# Antibody substitutions at the surface of HPr

The target was the phosphocarrier protein HPr from *Chlamydia muridarum*.

Target sequence: MSGGDDLVLHNPVEDGELSAIFMIRNPSGIHVRPAGTIVKLFDGEDCEATFTYLGKTVNARSVMSILMLGASYNGEITVRIKGPSASRVMQKLAEVFNSGFGEL

Starting Fv, with heavy (HC) and light (LC) chains each numbered sequentially: VH: QVQLVQSGAEVKKPGSSVKVSCKASGGFSEEEIISWVRQAPGQGLEYLGEVAVPVNNANYNKKFKGRVTITADKSTSTAYMELSSLRSEDTAVYYCARNAEGIDLPSSPFAYWGQGTMVTVSS VL: DVVMTQSPLSLPVTLGQPASISCRSSQSLVDLLGENFLNWFQQRPGQSPRRLIYKASTRASGVPDRFSGSGSGTDFTLKISRVEAEDVGVYYCMQSLKPPFTFGQGTKLEIK

Co-folded model of the target and the binder:
């Protein structure tokens, strides 16, 4: 159980794919509004992303796909982003996850 | 044109359970969220919880923790709210409501409402 | 839970005159993307609630343009530019930022 940094960022060198692990800090977990926030962060961005939680992987472009994760408080999500926008979007994701999607 | 049609009024004794249905007459959408809200006589509105129908993901107001169960049956396009261990203060009209679809889905809760179901709890 | 407080609770209005209803939240309703999660509903006598406004100022489809919403953060206002007889009912604000979603107490609009 990591009690340190709220974001661990791993940058694959050769294909432009970024990887990070985010902790879910808000007690209500990933319900419709946080899922909507995530989808909006990718709106107009040139990248592909997947979210993985407890062995289940979904794409990040749909509210329903993100909700399918069932990600709850204190869970950890692994995010992988590939494409020209990957770094910008990963930075924005870190901000929303660390703030608990504004629910703290 | 798409309407939420709820089951009829019910009279229940304290300690029992009630299950209210909410049918989407035009069917569920691929991004359907059905929420439940109640209103005691002469009182305001109180949120109970919701279900994201495609993924069967329910979230509840913790005030009702352990007493409320919200489910959906895709084959009949019907959502259900079950409230157990009924008390007289649970007497209310129970409404279902659905979100808008598309880009407004997360920011447009309770876009359309069912007609309401009166549940009376008395001995 | 986020507390929503409406003012006034009773609002008698002369037909054709404007009406204004205040709603305050115990915490900010602005999300990290700058969007306000504040909604307004109308409940006519004997009817189900009807959504009027979402995102603080966005009018729902089919709602007359005499209804408008404004405000941000913790202070929000619903205005009716010219009250009509069909506007009689109870008006509720509701926050949808942080579960559980919570309503104001309601403002009863009456024609005097």
């Amino acid at each position: 159980m990591s009690g340190g940094d709220d974001l661990v960022l791993h940058n694959p060198v050769e294909d432009g794919e970024l990887s990070a692990i985010f902790m879910i800090r808000n007690p209500s977990g990933i319900h419709v509004r946080p899922a909507g926030t995530i989808v909006k962060l990718f709106d107009g961005e040139d990248c592909e992303a997947t979210f993985t939680y407890l062995g289940k992987t979904v794409n990040a472009r749909s509210v329903m796909s993100i909700l399918m994760l069932g990600a709850s408080y204190n869970g950890e999500i692994t995010v992988r982003i590939k494409g020209p926008s990957a770094s910008r979007v990963m930075q924005k994701l870190a901000e929303v996850f660390n703030s608990g999607f504004g629910e703290l | 044109q798409v309407q939420l049609v709820q089951s009829g009024a019910e009279v229940k004794k304290p300690g029992s359970s009630v299950k209210v249905s909410c049918k989407a007459s035009g069917g569920f959408s691929e991004e359907e969220i059905i929420s439940w809200v109640r209103q005691a006589p002469g009182q305001g509105l109180e949120y109970l919880g919701e279900v994201a129908v495609p993924v069967n993901n329910a979230n509840y107001n913790k005030k009702f923790k352990g007493r409320v169960t919200i489910t959906a049956d895709k084959s009949t396009s019907t959502a259900y709210m079950e409230l157990s261990s009924l008390r007289s203060e649970d007497t209310a009209v129970y409404y279902c409501a659905r979100n808008a679809e598309g880009i407004d889905l997360p920011s447009s809760p309770f876009a359309y409402w069912g007609q309401g179901t009166m549940v009376t709890v008395s001995s | 839970d986020v507390v929503m407080t409406q003012s006034p609770l009773s609002l008698p209005v002369t037909l054709g005159q404007p009406a204004s209803i205040s709603c305050r939240s115990s915490q900010s309703l602005v999300d990290l993307l700058g969007e306000n999660f504040l909604n307004w509903f109308q409940q006519r006598p004997g009817q189900s609630p009807r959504r009027l406004i979402y995102k603080a100022s966005t009018r729902a489809s089919g709602v007359p343009d005499r209804f408008s919403g404004s405000g941000s953060g913790t202070d929000f206002t619903l205005k009716i530019s010219r009250v009509e007889a069909e506007d009689v009912g109870v008006y509720y604000c509701m926050q949808s930022l942080k579960p559980p979603f919570t309503f104001g107490q309601g403002t009863k609009l009456e024609i005097k």

All structures and binding effects here came from model predictions, and experiments might show otherwise.

## The heavy-chain loops

The first variant combined HC N57K/N99P/P109L. HC Asn57 had grazed the target's Leu67 and Gly70, while the other two residues had no lasting contact. Predicted affinity rose, making this the running best. HC Lys57 also brushed the target's Met68, and HC Asp104 gained a salt bridge to its Lys40. HC Pro99 and Leu109 stayed off the target, so any contribution was probably indirect, through the shape of CDR-H3.

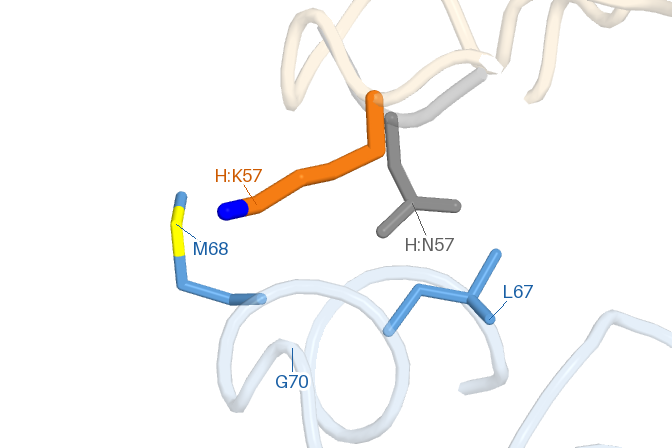
HC N57K beside target Leu67, Met68 and Gly70, with the old side chain gray, the new one orange and target residues blue. The close-ups each come from a single predicted structure, whose polar contacts are dashed; the text goes by what most predictions agree on, which may be fewer bonds.

HC E30W/N59Y replaced residues that had only skimmed the target's Met64 and His31, respectively. Predicted affinity fell sharply, and the pair was dropped. HC Tyr59 settled against His31 and HC Trp30 remained peripheral, while LC Asp31 lost a salt bridge to target Arg33. These changes did not readily explain so large a fall.

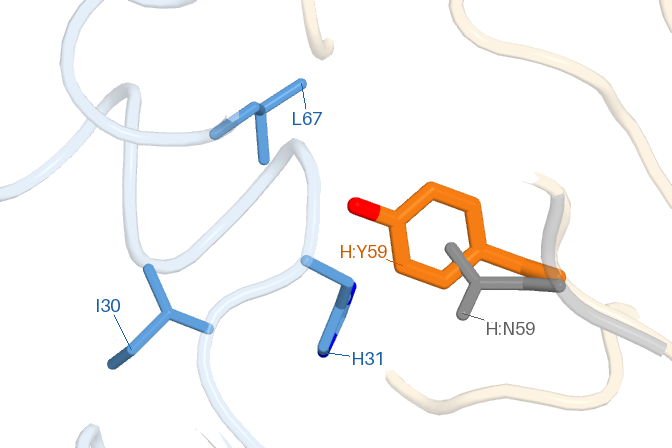
HC N59Y with target Ile30, His31 and Leu67.

## The light-chain loops and the helix around target Arg33

In LC L32I/L33F, the first leucine had rested on target Val96, Phe101 and Gly102, and the second on Thr37 and Lys40. The pair was predicted to boost binding and was carried forward. LC Ile32 met Thr37 and Val96, and LC Phe33 kept its predecessor's partners while adding target Leu41. The ring may have covered more of the helix's nonpolar surface, offsetting the loss of salt bridges from HC Asp104 and LC Asp31, although neither substitution was tested alone.

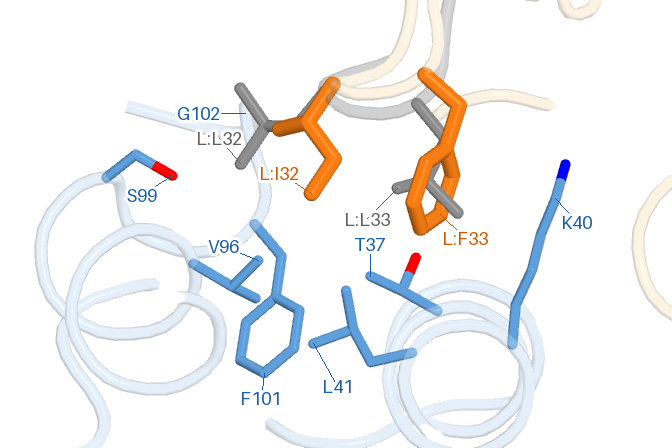
LC L32I/L33F among target residues including Thr37, Lys40, Leu41 and Val96.

Next came HC P106A with LC L97F/P99L. HC Pro106 had touched target Val32 and Arg33, LC Leu97 had held Arg33 by packing and a backbone hydrogen bond, and LC Pro99 had lain against target Ser28 and His31. Predicted affinity rose, and all three joined the running best. Those contacts persisted, while LC Phe97 reached target Gly102 and Glu103 and LC Leu99 gained a backbone hydrogen bond to Ser28. Replacing proline frees a backbone NH, so that and the broader ring were both plausible contributors.

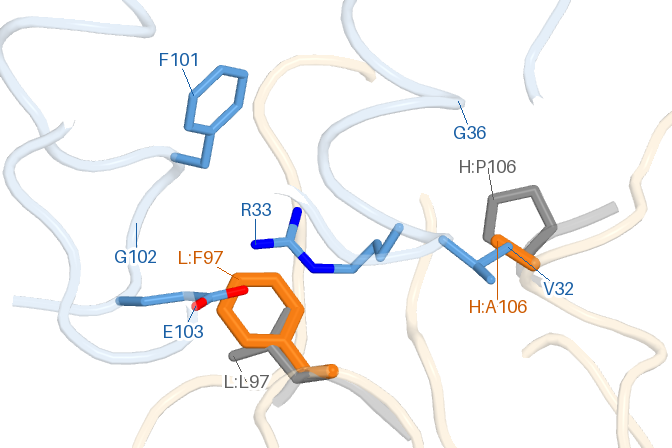
LC L97F and HC P106A near target Val32, Arg33, Gly102 and Glu103.

HC E31T/P54W with LC L99S changed two residues resting on target Met64 and the leucine beside target Ser28 and His31. This variant was predicted to diminish binding and was set aside. HC Thr31 only grazed Met64, and HC Trp54 and Ala52 lost it altogether. LC Ser99 kept the backbone bond but no longer packed against Ser28. The bulky tryptophan may have disrupted the fit around the methionine.

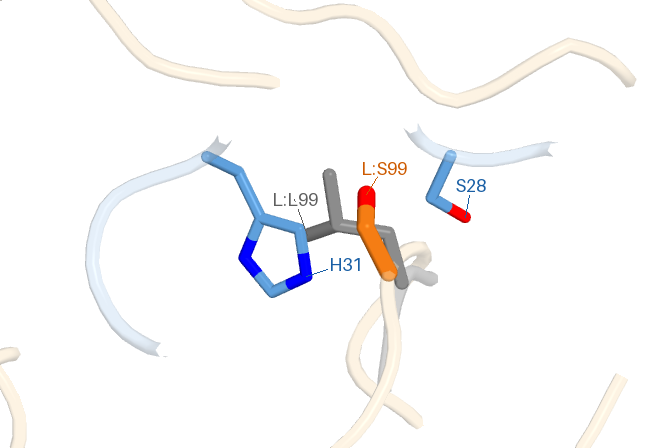
LC L99S with target Ser28 and His31.

LC D31W/F33N replaced an aspartate at the edge of target Arg33 and the ring covering target Thr37, Lys40 and Leu41. Predicted affinity fell, leaving the running best unchanged. LC Trp31 spread over target Arg33, Thr37, Phe101 and Gly102 and hydrogen-bonded to Thr37, but LC Asn33 made no stable contact. The added surface apparently could not make up for uncovering the neighboring patch.

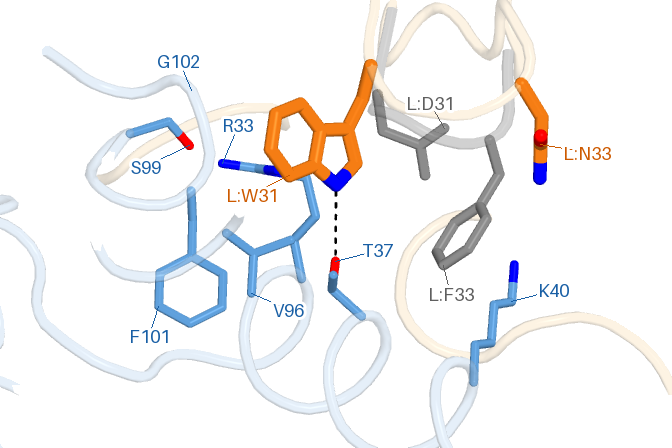
LC D31W/F33N near target Arg33, Thr37, Lys40 and Phe101.

Another variant joined HC L105M to LC I32Y/F97E. On the target, HC Leu105 had contacted Val32 and Val63, LC Ile32 had met Val96, and LC Phe97 had covered Arg33, Gly102 and Glu103. The combination was predicted to diminish binding and was not kept. LC Glu97 formed a salt bridge with Arg33 and LC Tyr32 hydrogen-bonded to target Glu95, but packing on Gly102 and Glu103 from LC position 97 vanished, and HC Met105 sat loosely. Polar groups must shed water to pair, so the new bonds perhaps repaid less than the lost packing.

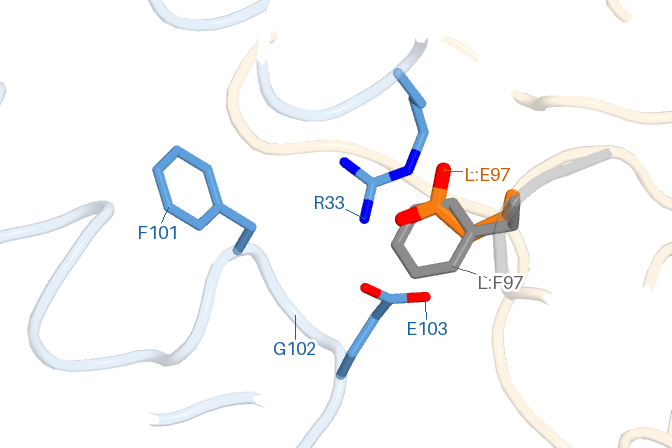
LC F97E with target Arg33, Phe101, Gly102 and Glu103.

## The nonpolar patch around target Val32 and Met64

HC E31G/A106E with LC I32A altered side chains that had touched, in turn, target Met64, the Val32 and Arg33 pair, and Val96. Predicted affinity held about level, and the running best stood. HC Glu106 made a salt bridge to target Lys40, while HC Gly31 and LC Ala32 kept only faint contact. Gains and losses may have cancelled, or each may have mattered little.

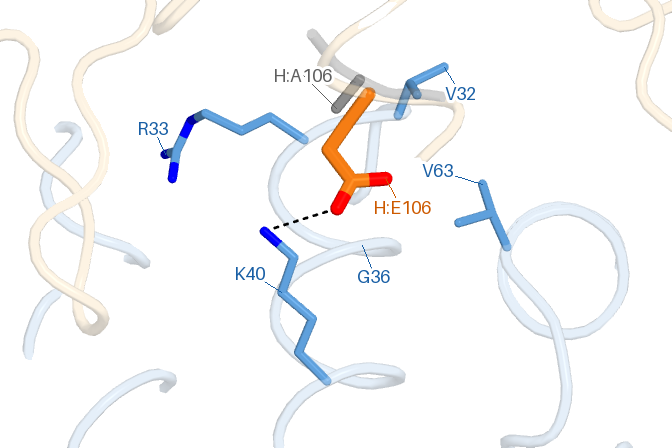
HC A106E with target Val32, Arg33, Gly36, Lys40 and Val63.

Before HC E31F/V55F, both residues had leaned on target Met64, with the valine also reaching Met68. Predicted affinity fell, so neither substitution was retained. Both rings kept those partners and HC Phe55 added target Leu67, but HC Ala52 lost Met64. Two large rings may have crowded a site suited to compact neighbors.

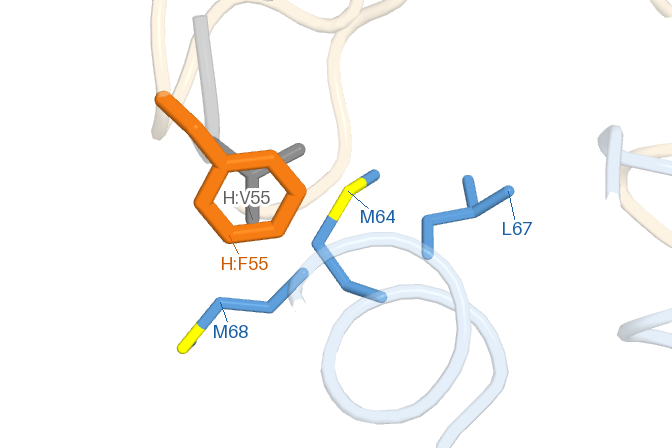
HC V55F beside target Met64, Leu67 and Met68.

HC V55F/I103E with LC F33L revisited that valine, together with an isoleucine lacking stable contact and the ring over target Thr37, Lys40 and Leu41. Predicted affinity fell slightly, and the variant was passed over. HC Phe55 again reached target Leu67, HC Glu103 stayed unengaged, and LC Leu33 missed Leu41. Either the shorter light-chain reach or the added heavy-chain bulk could have accounted for the dip.

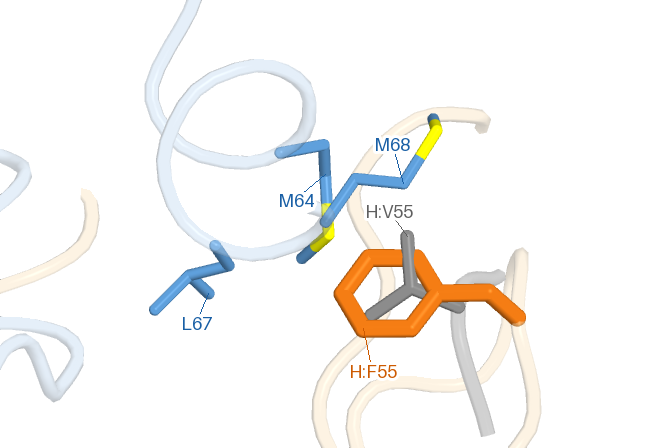
HC V55F in this variant, with target Met64, Leu67 and Met68.

In HC K57L/L105I with LC F37Q, the lysine had lain on target Gly70, the leucine on Val32 and Val63, and the phenylalanine on Arg33. This set was predicted to diminish binding greatly and was discarded. HC Leu57 shifted to target Leu67, while HC Ile105 and LC Gln37 both disengaged. Losing two packing sites together was the likely cause. Isoleucine branches closer to the backbone than leucine, so equal size need not mean equal fit.

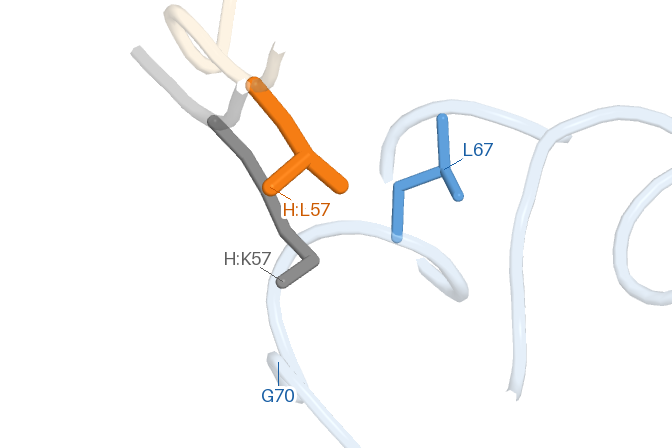
HC K57L with target Leu67 and Gly70.

## Target Thr37 to Leu41 and the interface rim

HC E50Q with LC F33Y changed a glutamate just within reach of target Val32 and the ring on target Thr37, Lys40 and Leu41. Predicted affinity was essentially unchanged, and the pair was not adopted. HC Gln50 remained marginal. LC Tyr33 hydrogen-bonded to the backbone of Thr37 and Leu41 but gave up packing on Leu41, possibly an even trade.

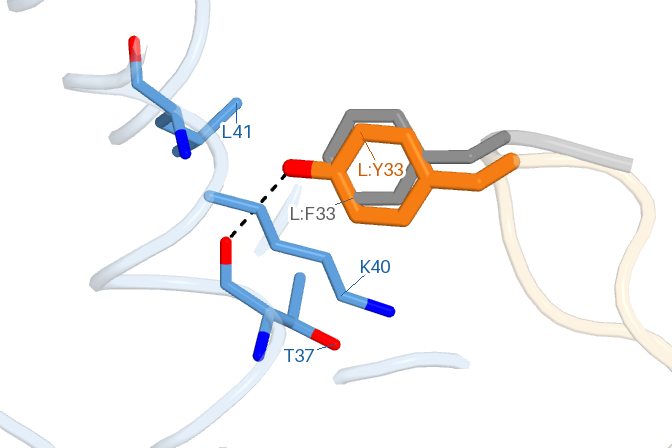
LC F33Y against target Thr37, Lys40 and Leu41.

HC E31D with LC E35D/L99G shortened residues that had, respectively, touched target Met64, formed a salt bridge with Lys40, and rested on Ser28 and His31. Predicted affinity hardly moved, so the running best remained. Both aspartates preserved their predecessors' contacts. LC Gly99 lost its packing but kept the backbone bond to Ser28, suggesting that the side chain there mattered little.

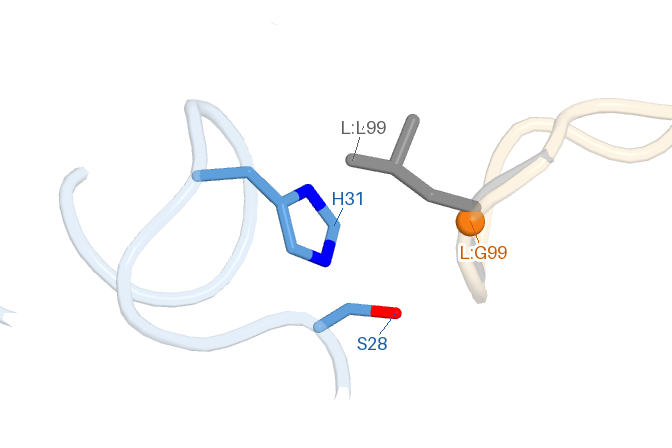
LC L99G with target Ser28 and His31.

HC K57Y with LC F33H replaced the lysine on target Gly70 and the phenylalanine spanning target Thr37, Lys40 and Leu41. The pair was predicted to diminish binding and was left behind. HC Tyr57 moved to target Leu67, while LC His33 kept the ring's partners and hydrogen-bonded to the backbone of Thr37. Histidine's greater polarity may have been costly, as may the loss of the bond between LC Leu99 and target Ser28.

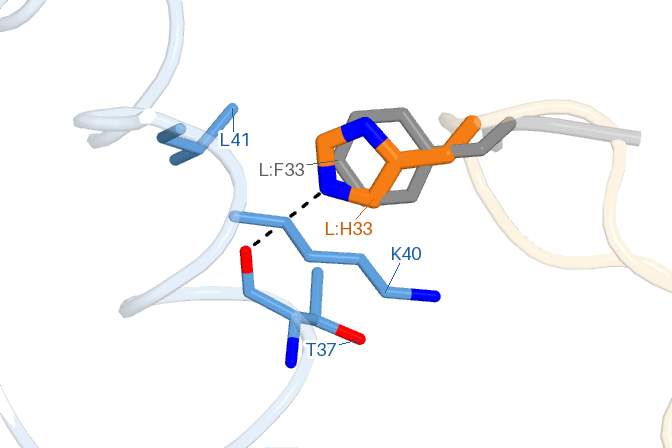
LC F33H beside target Thr37, Lys40 and Leu41.

HC E31M/L105W with LC F33W changed the residues on target Met64, on Val32 and Val63, and on Thr37, Lys40 and Leu41. A slight fall in predicted affinity followed, and the variant was not kept. The new side chains retained those partners, and HC Trp105 added Met64, but HC Ala106 lost target Val32 and Arg33. The large indole may have displaced its neighbor.

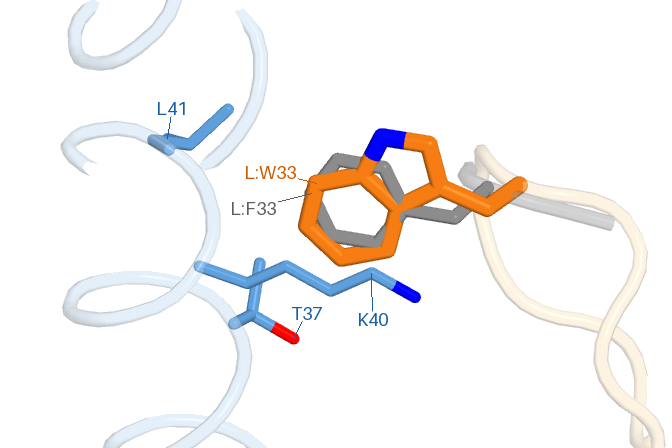
LC F33W with target Thr37, Lys40 and Leu41.

## The whole interface

The overall best was the fourth variant, carrying HC N57K/N99P/P106A/P109L and LC L32I/L33F/L97F/P99L. Its predicted affinity was far above that of the start, and its interface was modelled with confidence.

Final sequence: VH: QVQLVQSGAEVKKPGSSVKVSCKASGGFSEEEIISWVRQAPGQGLEYLGEVAVPVNKANYNKKFKGRVTITADKSTSTAYMELSSLRSEDTAVYYCARPAEGIDLASSLFAYWGQGTMVTVSS VL: DVVMTQSPLSLPVTLGQPASISCRSSQSLVDIFGENFLNWFQQRPGQSPRRLIYKASTRASGVPDRFSGSGSGTDFTLKISRVEAEDVGVYYCMQSFKLPFTFGQGTKLEIK

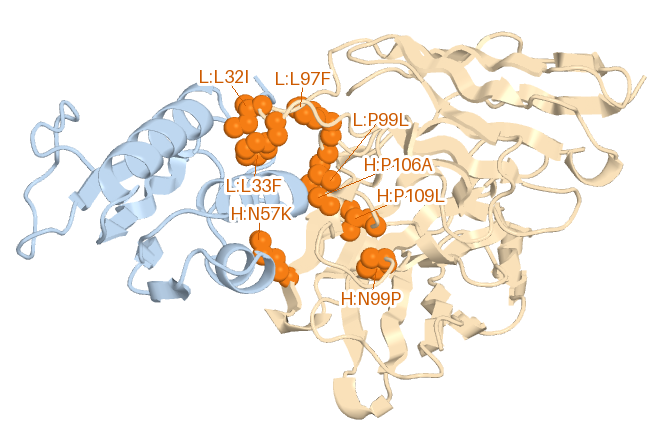
The final complex, with HPr pale blue, the antibody pale orange and side chains that differ from the start as orange spheres.

Because substitutions came in groups, preferences at single positions remained inferences. On the light chain, the predictions favored aromatic cover: phenylalanine or tyrosine at LC 33 along target Thr37 to Leu41, and LC Phe37 and Phe97 against target Arg33. An acidic residue at LC 35 paired with target Lys40, LC Ile32 met target Val96, and backbone bonds tied LC 97 and 99 to target Arg33 and Ser28.

On the heavy chain, they favored modest nonpolar side chains, with HC Ile33, Ala52, Pro54 and Val55 around target Met64, HC Leu105 on target Val32 and Val63, and HC Ala106 alongside. Variants with lysine at HC 57 generally fared better than those with leucine or tyrosine, and HC 31 tolerated glycine or aspartate. The predictions argued against crowding target Met64 with large rings, replacing HC Leu105, or trading the light-chain phenylalanines for smaller polar residues, even when a new hydrogen bond or salt bridge resulted.